How do you grip a surface made largely of loops, where small hydrophobic side chains and exposed backbone lie among charged residues? That is the problem posed by this site on a bacterial DUF5666 domain-containing protein, and our binder is an antibody Fv. Every structure and every change in binding here is a computed prediction, unconfirmed by measurement.

Here is the target: MKHLIGMLLLAGTVLSASPSIQAGEEFYGTIEKRPEGKVGTWTIGGREVVVTEKTKLEEDEGPLVVGACVEVEYEGDSVEEIETEKPEKCRKGRNPS

And here is the starting antibody: VH: QVQLVQSGAEVKKPGSSVKVSCKASGGIDSFMYFSWVRQAPGQGLEWMGWILLSTEFANYAQKFQGRVIITADESSNTAYMELNSLKSEDTAVYYCAKIKYYTLDSSGGSYLNFLDIWGQGTMVTVSS VL: DIVLTQTPLSLPVSLGDQASISCRSSQSVLDSNGNNLLHWYLQKPGQSPKLLIYKASNRFSGVPDRFSGSGSGTDFTLKISRVEAEDLGVYFCSQSKYDFPWTFGAGTKLELK

Predicted complex (target, then binder):
């Protein structure tokens, strides 16, 4: 499931909340650094990515090791999923900086 | 079963460069990691670095930073190790080997772990 | 860097002897899940190194059960219960601890008396 932006539509008074949690982001990048275990800060495609116990890890296209191409999916401000991807995906979206 | 075949022995002069190849065949998958390890005559083993074939992402031992270049060609399933500014101390057998990874647990991901398949070695002799 | 110190450097044996080789690490090679990231290789004369034991105590495929590994943290032992001629060669321990460069011990030469 992609992190599509959804707005809460309430009848009556609508407060304009522009929380970053609605701005779903997904990107492809190479794992440059990660913690020994799951939880902590990963560096992917030059970005700091905070991984928690709730973050889903998917290894369908291979292991989540340094050098691997991955897709990072956000739900709001938090990382929902990191999954390995075919290296072609990182050539397309690699080095966004 | 994966097999690793390396290029032939080389004799080099000090100050020159050498490029050793390592071709993989057999049950190759998209997550093939190659490591380079050298062994001077009568000495132990020294890790030099590794590369992931598919992304060409490389990692180097600090000792070799600036002198070693590890590359790969996915279309030929071949990894390369180039060592520059050769000295007599660089006389060694150079091995490529496949890295085996394992998952720490079902939710933790995987790490590169040990060298399960080794090439036959390439003797590089540096002499004046 | 993590230094691995092997003892002895030379181990003369008779066929049928028990052999024991020590590897001591300058710091723990235990990972956050309790795995010991220490491995043993055998290099027979004129051959490439081959994996024997991974993660301290696991025999690699095809390795006879006369080989056993033990230890944790910083102190590790490889044992051969009955040495055969095909076991002669140089034994190396190696560590693959996360975020450290991989290193090897200096080797232990198992040779006939």
């Amino acid at each position: 499931m992609k992190h599509l932006i959804g707005m809460l539509l309430l009848a009556g008074t609508v407060l304009s909340a522009s929380p970053s949690i609605q701005a779903g982001e997904e990107f492809y990048g190479t794992i440059e650094k990660r913690p020994e275990g799951k939880v902590g800060t990963w560096t992917i495609g030059g970005r700091e990515v905070v991984v928690t116990e709730k973050t889903k890890l998917e290894e369908d296209e291979g292991p989540l090791v340094v050098g691997a191409c991955v897709e990072v999916e956000y739900e709001g401000d938090s990382v929902e999923e990191i999954e390995t991807e075919k290296p072609e995906k990182c050539r397309k979206g690699r080095n966004p900086s | 079963q994966v097999q690793l075949v390396q290029s032939g022995a080389e004799v080099k002069k000090p100050g020159s460069s050498v490029k050793v190849s390592c071709k993989a065949s057999g049950g190759i998958d998209s997550f093939m990691y190659f490591s380079w390890v050298r062994q001077a005559p009568g000495q132990g083993l020294e890790w030099m670095g590794w590369i992931l074939l598919s992304t060409e992402f490389a990692n180097y031992a600090q000792k070799f930073q600036g002198r070693v270049i590890i590359t790969a060609d996915e279309s030929s399933n071949t990894a390369y190790m180039e060592l520059n500014s050769l000295k007599s101390e660089d006389t060694a057998v150079y091995y490529c080997a496949k890295i085996k990874y394992y998952t720490l647990d079902s939710s933790g991901g995987s790490y590169l772990n040990f060298l399960d398949i080794w090439g036959q070695g390439t003797m590089v002799t540096v002499s004046s | 860097d993590i230094v691995l110190t092997q003892t002895p450097l030379s181990l003369p044996v008779s066929l049928g002897d028990q052999a024991s080789i020590s590897c001591r690490s300058s710091q723990s090679v235990l990972d956050s899940n309790g795995n010991n990231l220490l491995h043993w290789y055998l290099q027979k004369p004129g051959q490439s190194p081959k994996l024997l034991i991974y993660k301290a105590s696991n025999r690699f495929s095809g390795v006879p059960d006369r080989f056993s590994g033990s230890g944790s943290g910083t102190d590790f032992t490889l044992k051969i219960s009955r040495v055969e001629a095909e076991d002669l060669g140089v034994y190396f321990c190696s560590q693959s601890k996360y975020d450290f460069p991989w290193t090897f011990g200096a080797g232990t030469k198992l040779e006939l008396k």

Numbering is sequential along each chain. Antibody residues are marked VH or VL, and unmarked residues are the target's. Each variant builds on the best design so far and is compared with it.

We begin with VH Leu52Ile, VH Phe57Trp and VL Ser32Asp. In CDR-H2, the leucine rests on Gly67 and the phenylalanine covers Thr30, Glu32, Val66 and Gly67, while the CDR-L1 serine's backbone hydrogen-bonds to Glu36. The variant ranks lower. Its pose is too uncertain for contacts to explain why.

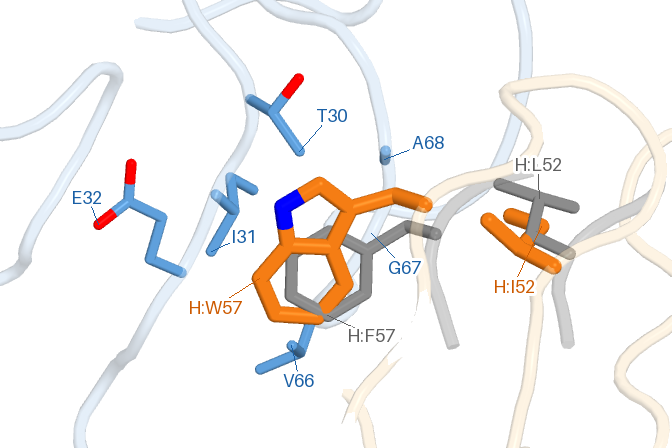
VH Phe57Trp and VH Leu52Ile near Thr30, Glu32 and Gly67, with old side chains gray, new ones orange and target residues blue. Dashes in these pictures mark polar contacts in a single prediction; the text follows the consensus of the predictions, so the two can differ.

Now take VH Phe31Tyr, VH Leu104Pro and VH Ser107Gly. The CDR-H1 phenylalanine lies against Glu61, Gly62, Pro63 and Ala68; in CDR-H3, the leucine grazes Glu36 and the serine Lys38 and Leu57. This set is expected to help greatly, and we keep it. In a shifted pose, the tyrosine also reaches Pro87 and hydrogen-bonds to the backbone of Cys69 and Glu85, while the glycine backbone bonds to Arg34. Both the hydroxyl and a reshaped loop may contribute.

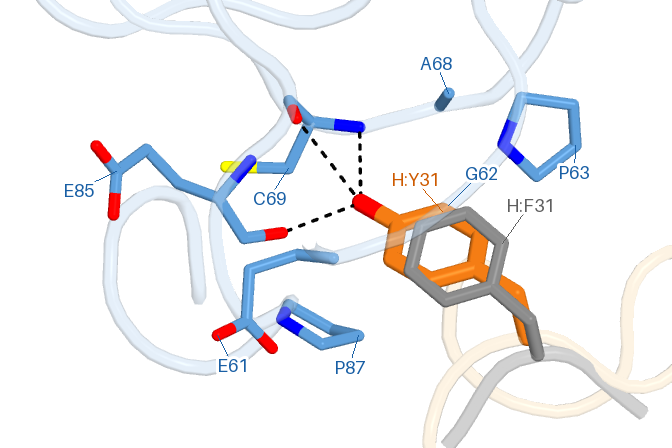
VH Phe31Tyr near Pro63, Cys69 and Glu85, with the old binder laid onto the new pose.

VH Tyr31His replaces that tyrosine, and VH Gly109Ser changes a glycine bonded backbone to backbone with Glu36. The pair is predicted to be harmful. Histidine bonds to the Glu61 backbone but loses Ala68, Cys69, Glu85 and Pro87, perhaps because it is shorter. The serine also gives up the Glu36 bond.

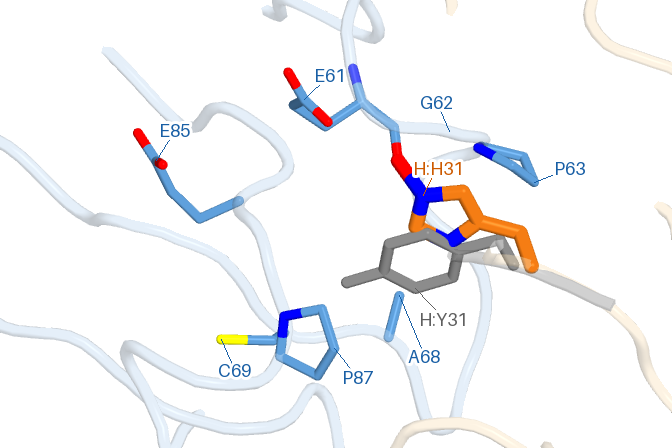
VH Tyr31His beside Glu61, Gly62 and Pro63.

Suppose VH Tyr31His comes instead with VH Pro104Arg and VH Ser106Leu, where the old residues brush Glu59 and Lys38, respectively. This ranks far lower. Histidine again misses Cys69 and Glu85, leucine makes little contact, and CDR-H3 loses backbone bonds to Arg34 and Glu36. The new arginine sits near Arg34, so repulsion may add to the cost.

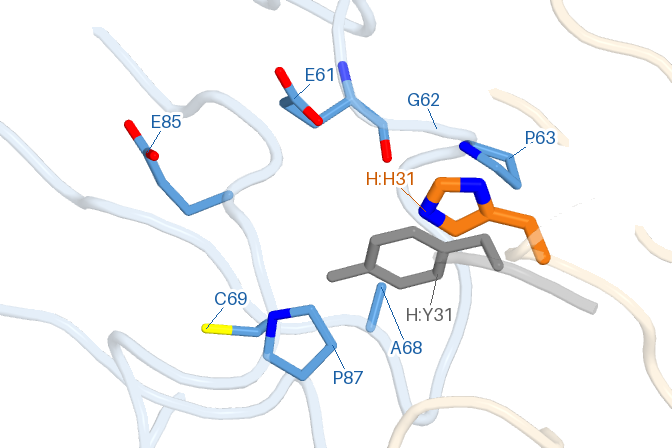
VH Tyr31His with Pro63, Cys69 and Glu85.

Next, VH Tyr31Phe removes the hydroxyl, and VH Thr103His replaces a threonine lying against Glu59 and Pro63. These edits are expected to hurt. Although histidine bonds to Glu59, the pose moves, VH Tyr111 loses Glu59 and Pro63, and phenylalanine retains only Glu61, Gly62 and Pro63. The losses probably outweigh the gain.

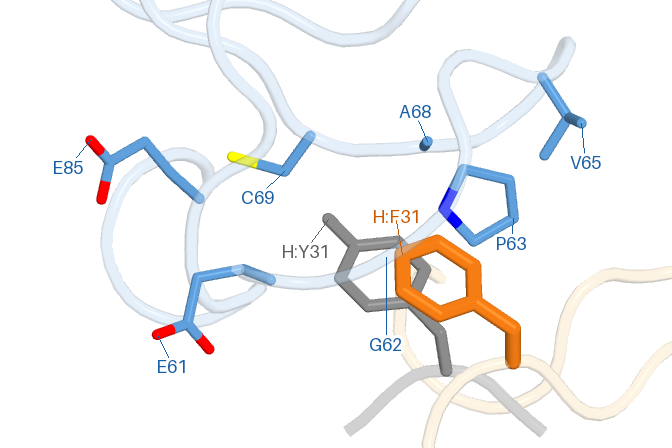
VH Tyr31Phe near Glu61, Pro63 and Cys69.

On the light chain we have VL Ser32Ile and VL Tyr98Phe. The serine now only skims Glu36; the CDR-L3 tyrosine bonds to the Arg34 backbone and leans on Pro35 and Glu36. The variant ranks higher, and both edits stay. Isoleucine packs against Glu36 and bonds to it through its backbone, while phenylalanine lies along Arg34, Pro35 and Glu36. Nonpolar contact may suit the carbon stems of these charged residues.

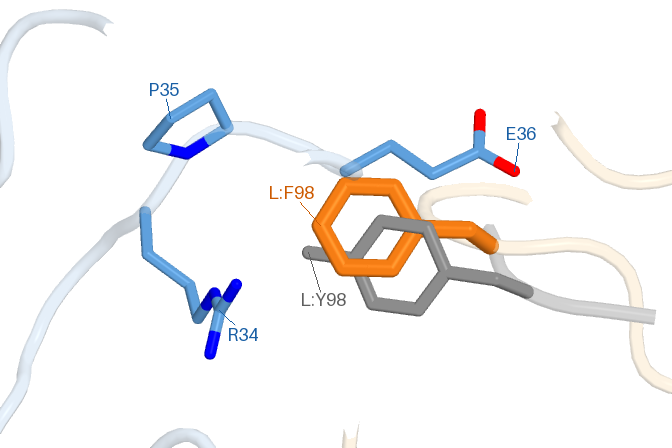
VL Tyr98Phe beside Arg34, Pro35 and Glu36.

In CDR-H2, consider VH Leu52Phe, VH Ser54Ile and VH Thr55Ala. The leucine touches Gly67, the serine touches Pro87 and offers a backbone bond to Arg91, and the threonine bonds to the Gly67 backbone. The combination is predicted to be very harmful. Phenylalanine keeps Gly67 and isoleucine keeps Pro87, but the hydrogen bonds disappear, a plausible part of the penalty.

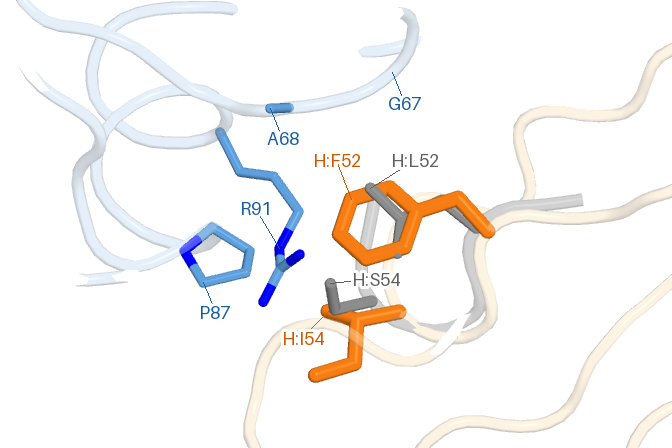
VH Leu52Phe and VH Ser54Ile near Gly67, Pro87 and Arg91.

Then come VH Tyr31Trp, VH Ser54Val and VL Asp31Asn. They replace the tyrosine bonded to Cys69 and Glu85, the serine bonded to Arg91, and an aspartate close to Glu36. The set is predicted to be helpful and is carried forward. Tryptophan covers Gly62, Pro63, Val65 and Ala68 without the tyrosine's bonds. Valine makes little contact, but VH Thr55 settles against Gly67, Ala68 and Pro87. Improved packing and relief of charge repulsion could each contribute.

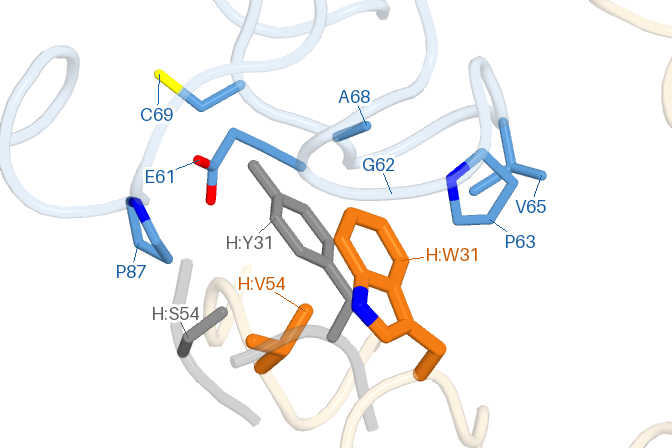
VH Tyr31Trp and VH Ser54Val near Pro63, Val65 and Pro87.

What about VH Trp31Tyr, VH Thr103Met and VH Gly109Gln? The tryptophan covers that hydrophobic patch, the threonine meets Pro63, and the glycine skims Arg34, Glu36 and Gly37. This ranks much lower. Tyrosine regains its backbone partners, methionine spans Glu59, Gly62 and Pro63, and glutamine meets Gly37. However, the pose shifts and VH Thr55 loses its packing, so local gains may come at a neighboring loop's expense.

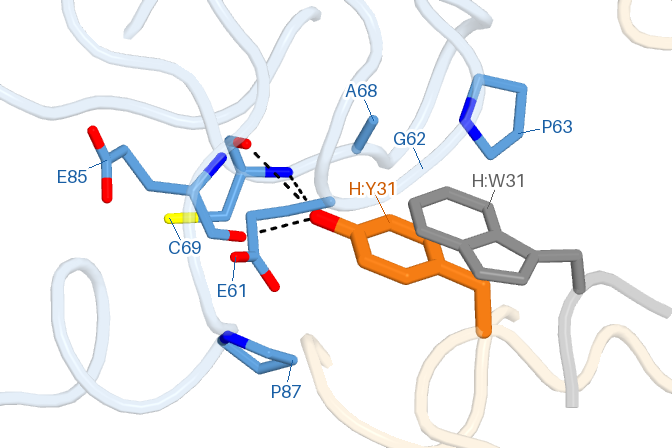
VH Trp31Tyr with Pro63, Ala68, Cys69 and Glu85.

VH Thr55Val changes the threonine bonded to Gly67, alongside VH Glu56Asp, at a light contact with Arg91, and VH Ser106Ala, near Leu57 and Glu59. These are expected to hurt badly. Aspartate and alanine contribute little contact, and valine keeps only Pro87. Since valine resembles threonine in shape, the missing hydroxyl is a reasonable suspect, though it is not tested alone.

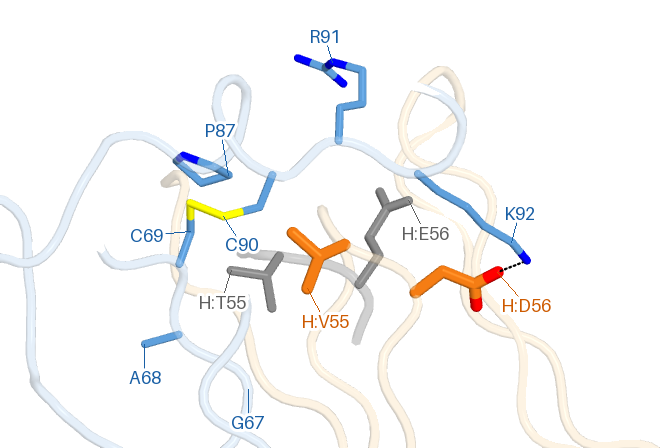
VH Thr55Val and VH Glu56Asp near Gly67, Pro87 and Arg91.

With VH Leu52Ile, VH Phe57Met and VH Ser106Thr, we change the leucine on Gly67, the ring over Thr30, Glu32 and Gly67, and that same peripheral serine. The variant ranks far lower. Isoleucine holds Gly67 and threonine has no stable partner, while methionine meets only Val66. A flexible chain probably substitutes poorly for the flat ring.

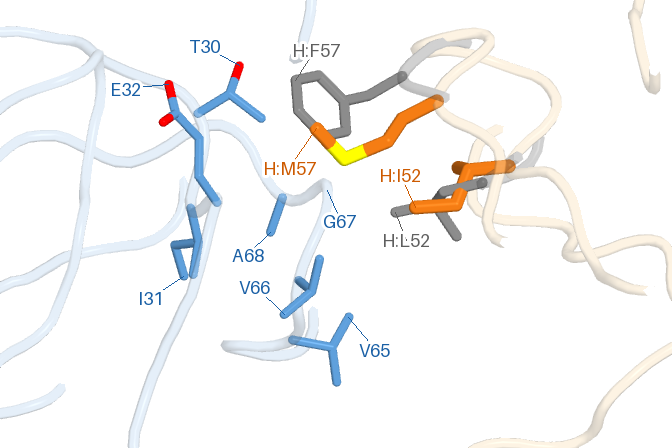
VH Phe57Met and VH Leu52Ile near Thr30, Glu32 and Val66.

VH Gly107Ser, VL Asn31Asp and VL Ile32Ser restore starting residues. The glycine backbone bonds to Arg34 and Glu59, the asparagine grazes Glu36, and the isoleucine packs against it. The reversions are predicted to be roughly neutral and are not kept. VH Ser107 loses contact and VL Asp31 brings back the like charge, but VL Ser32 adds a side-chain bond to Glu36, which may compensate.

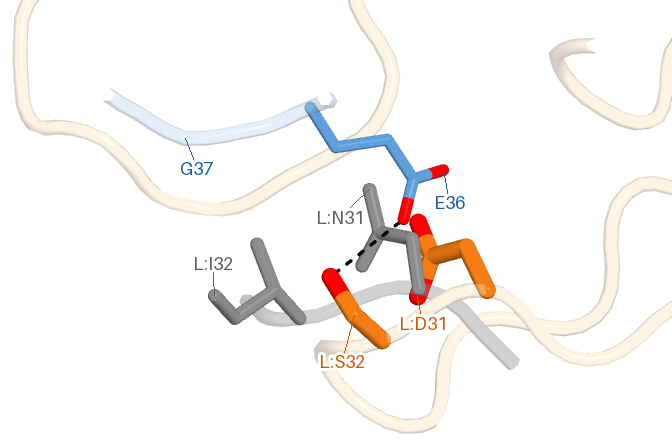
VL Ile32Ser and VL Asn31Asp beside Glu36 and Gly37.

Now consider VH Tyr33Ser, VH Trp50Tyr and VH Phe57Gln. The tyrosine rests on Val65 and bonds to the Val66 backbone, the tryptophan meets Val66, and the phenylalanine spans Thr30, Glu32 and Gly67. This is predicted to be strongly harmful. In the altered pose, serine loses contact, the new tyrosine hardly reaches Val66, and glutamine keeps only Gly67. The smaller residues apparently leave this ridge uncovered.

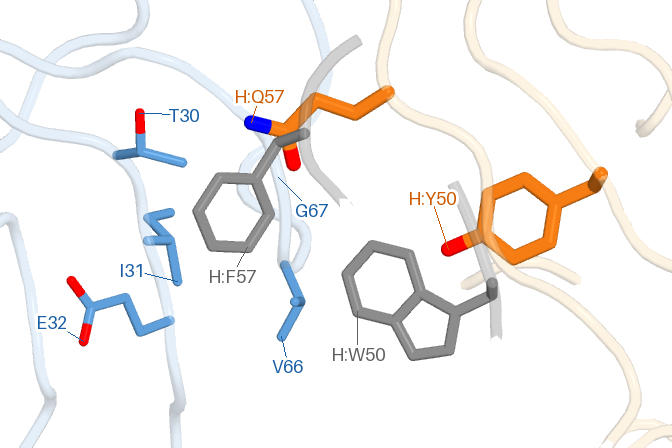
VH Phe57Gln and VH Trp50Tyr near Thr30, Val66 and Gly67.

Another variant combines VH Ser110Glu, VL Ile32Asn and VL Asp99Glu. The serine touches Val65, the isoleucine holds Glu36, and the aspartate brushes Lys33 and Arg34. It ranks about level, so the best design so far stands. VH Glu110 adds packing and a backbone partner at Val66, and VL Glu99 has no lasting contact. VL Asn32 mostly releases Glu36 as VL Asn31 takes it up, so the changes may balance.

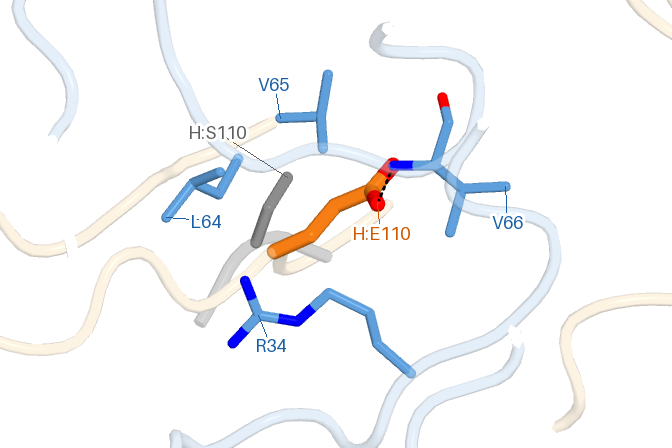
VH Ser110Glu beside Val65 and Val66.

VH Tyr33Leu and VH Trp50Leu replace the rings on Val65 and Val66, while VH Gly109Trp enlarges the glycine near Arg34, Glu36 and Gly37. These edits are expected to hurt considerably. VH Leu33 keeps Val65 without the Val66 bond, and VH Leu50 loses contact. The new tryptophan reaches Lys38, Leu57 and Glu59, but that seems insufficient compensation.

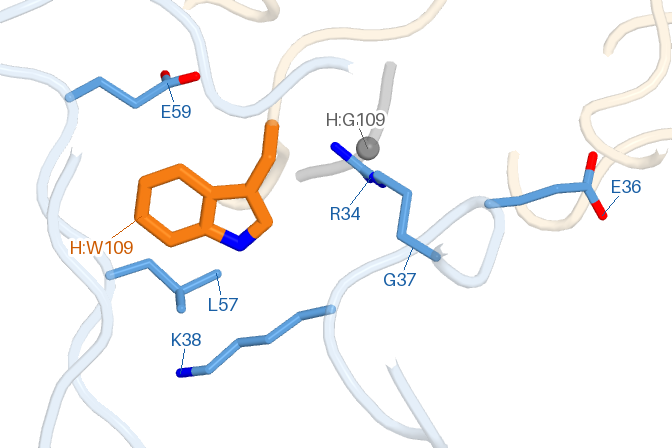
VH Gly109Trp near Lys38, Leu57 and Glu59.

The overall best carries VH Phe31Trp, VH Ser54Val, VH Leu104Pro, VH Ser107Gly, VL Asp31Asn, VL Ser32Ile and VL Tyr98Phe. It ranks far higher than the start, with a confidently predicted interface.

Here is its sequence: VH: QVQLVQSGAEVKKPGSSVKVSCKASGGIDSWMYFSWVRQAPGQGLEWMGWILLVTEFANYAQKFQGRVIITADESSNTAYMELNSLKSEDTAVYYCAKIKYYTPDSGGGSYLNFLDIWGQGTMVTVSS VL: DIVLTQTPLSLPVSLGDQASISCRSSQSVLNINGNNLLHWYLQKPGQSPKLLIYKASNRFSGVPDRFSGSGSGTDFTLKISRVEAEDLGVYFCSQSKFDFPWTFGAGTKLELK

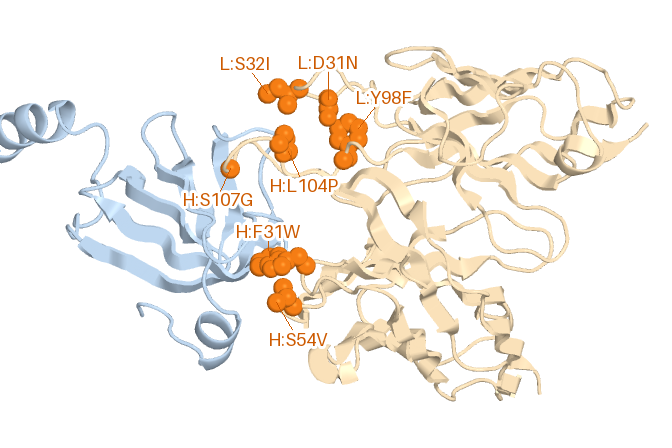
The whole final complex, with the target pale blue, the binder pale orange and side chains that differ from the start as orange spheres.

So what does this target want? The predictions favor aromatic cover from Gly62 to Ala68: a large ring at VH 31, tryptophan in the best design, together with VH Tyr33, VH Trp50 and VH Phe57. They favor VH Leu52 against Gly67, with the VH Thr55 hydroxyl bonding to that residue's backbone. Around Glu36, they favor VL Ile32 and VL Phe98 as a pair, although polar alternatives at VL 32 appear tolerated.

They disfavor shrinking the central rings, removing the VH Thr55 hydroxyl, and placing positive charge beside Arg34. Because the edits always come in groups, each of these preferences remains an inference.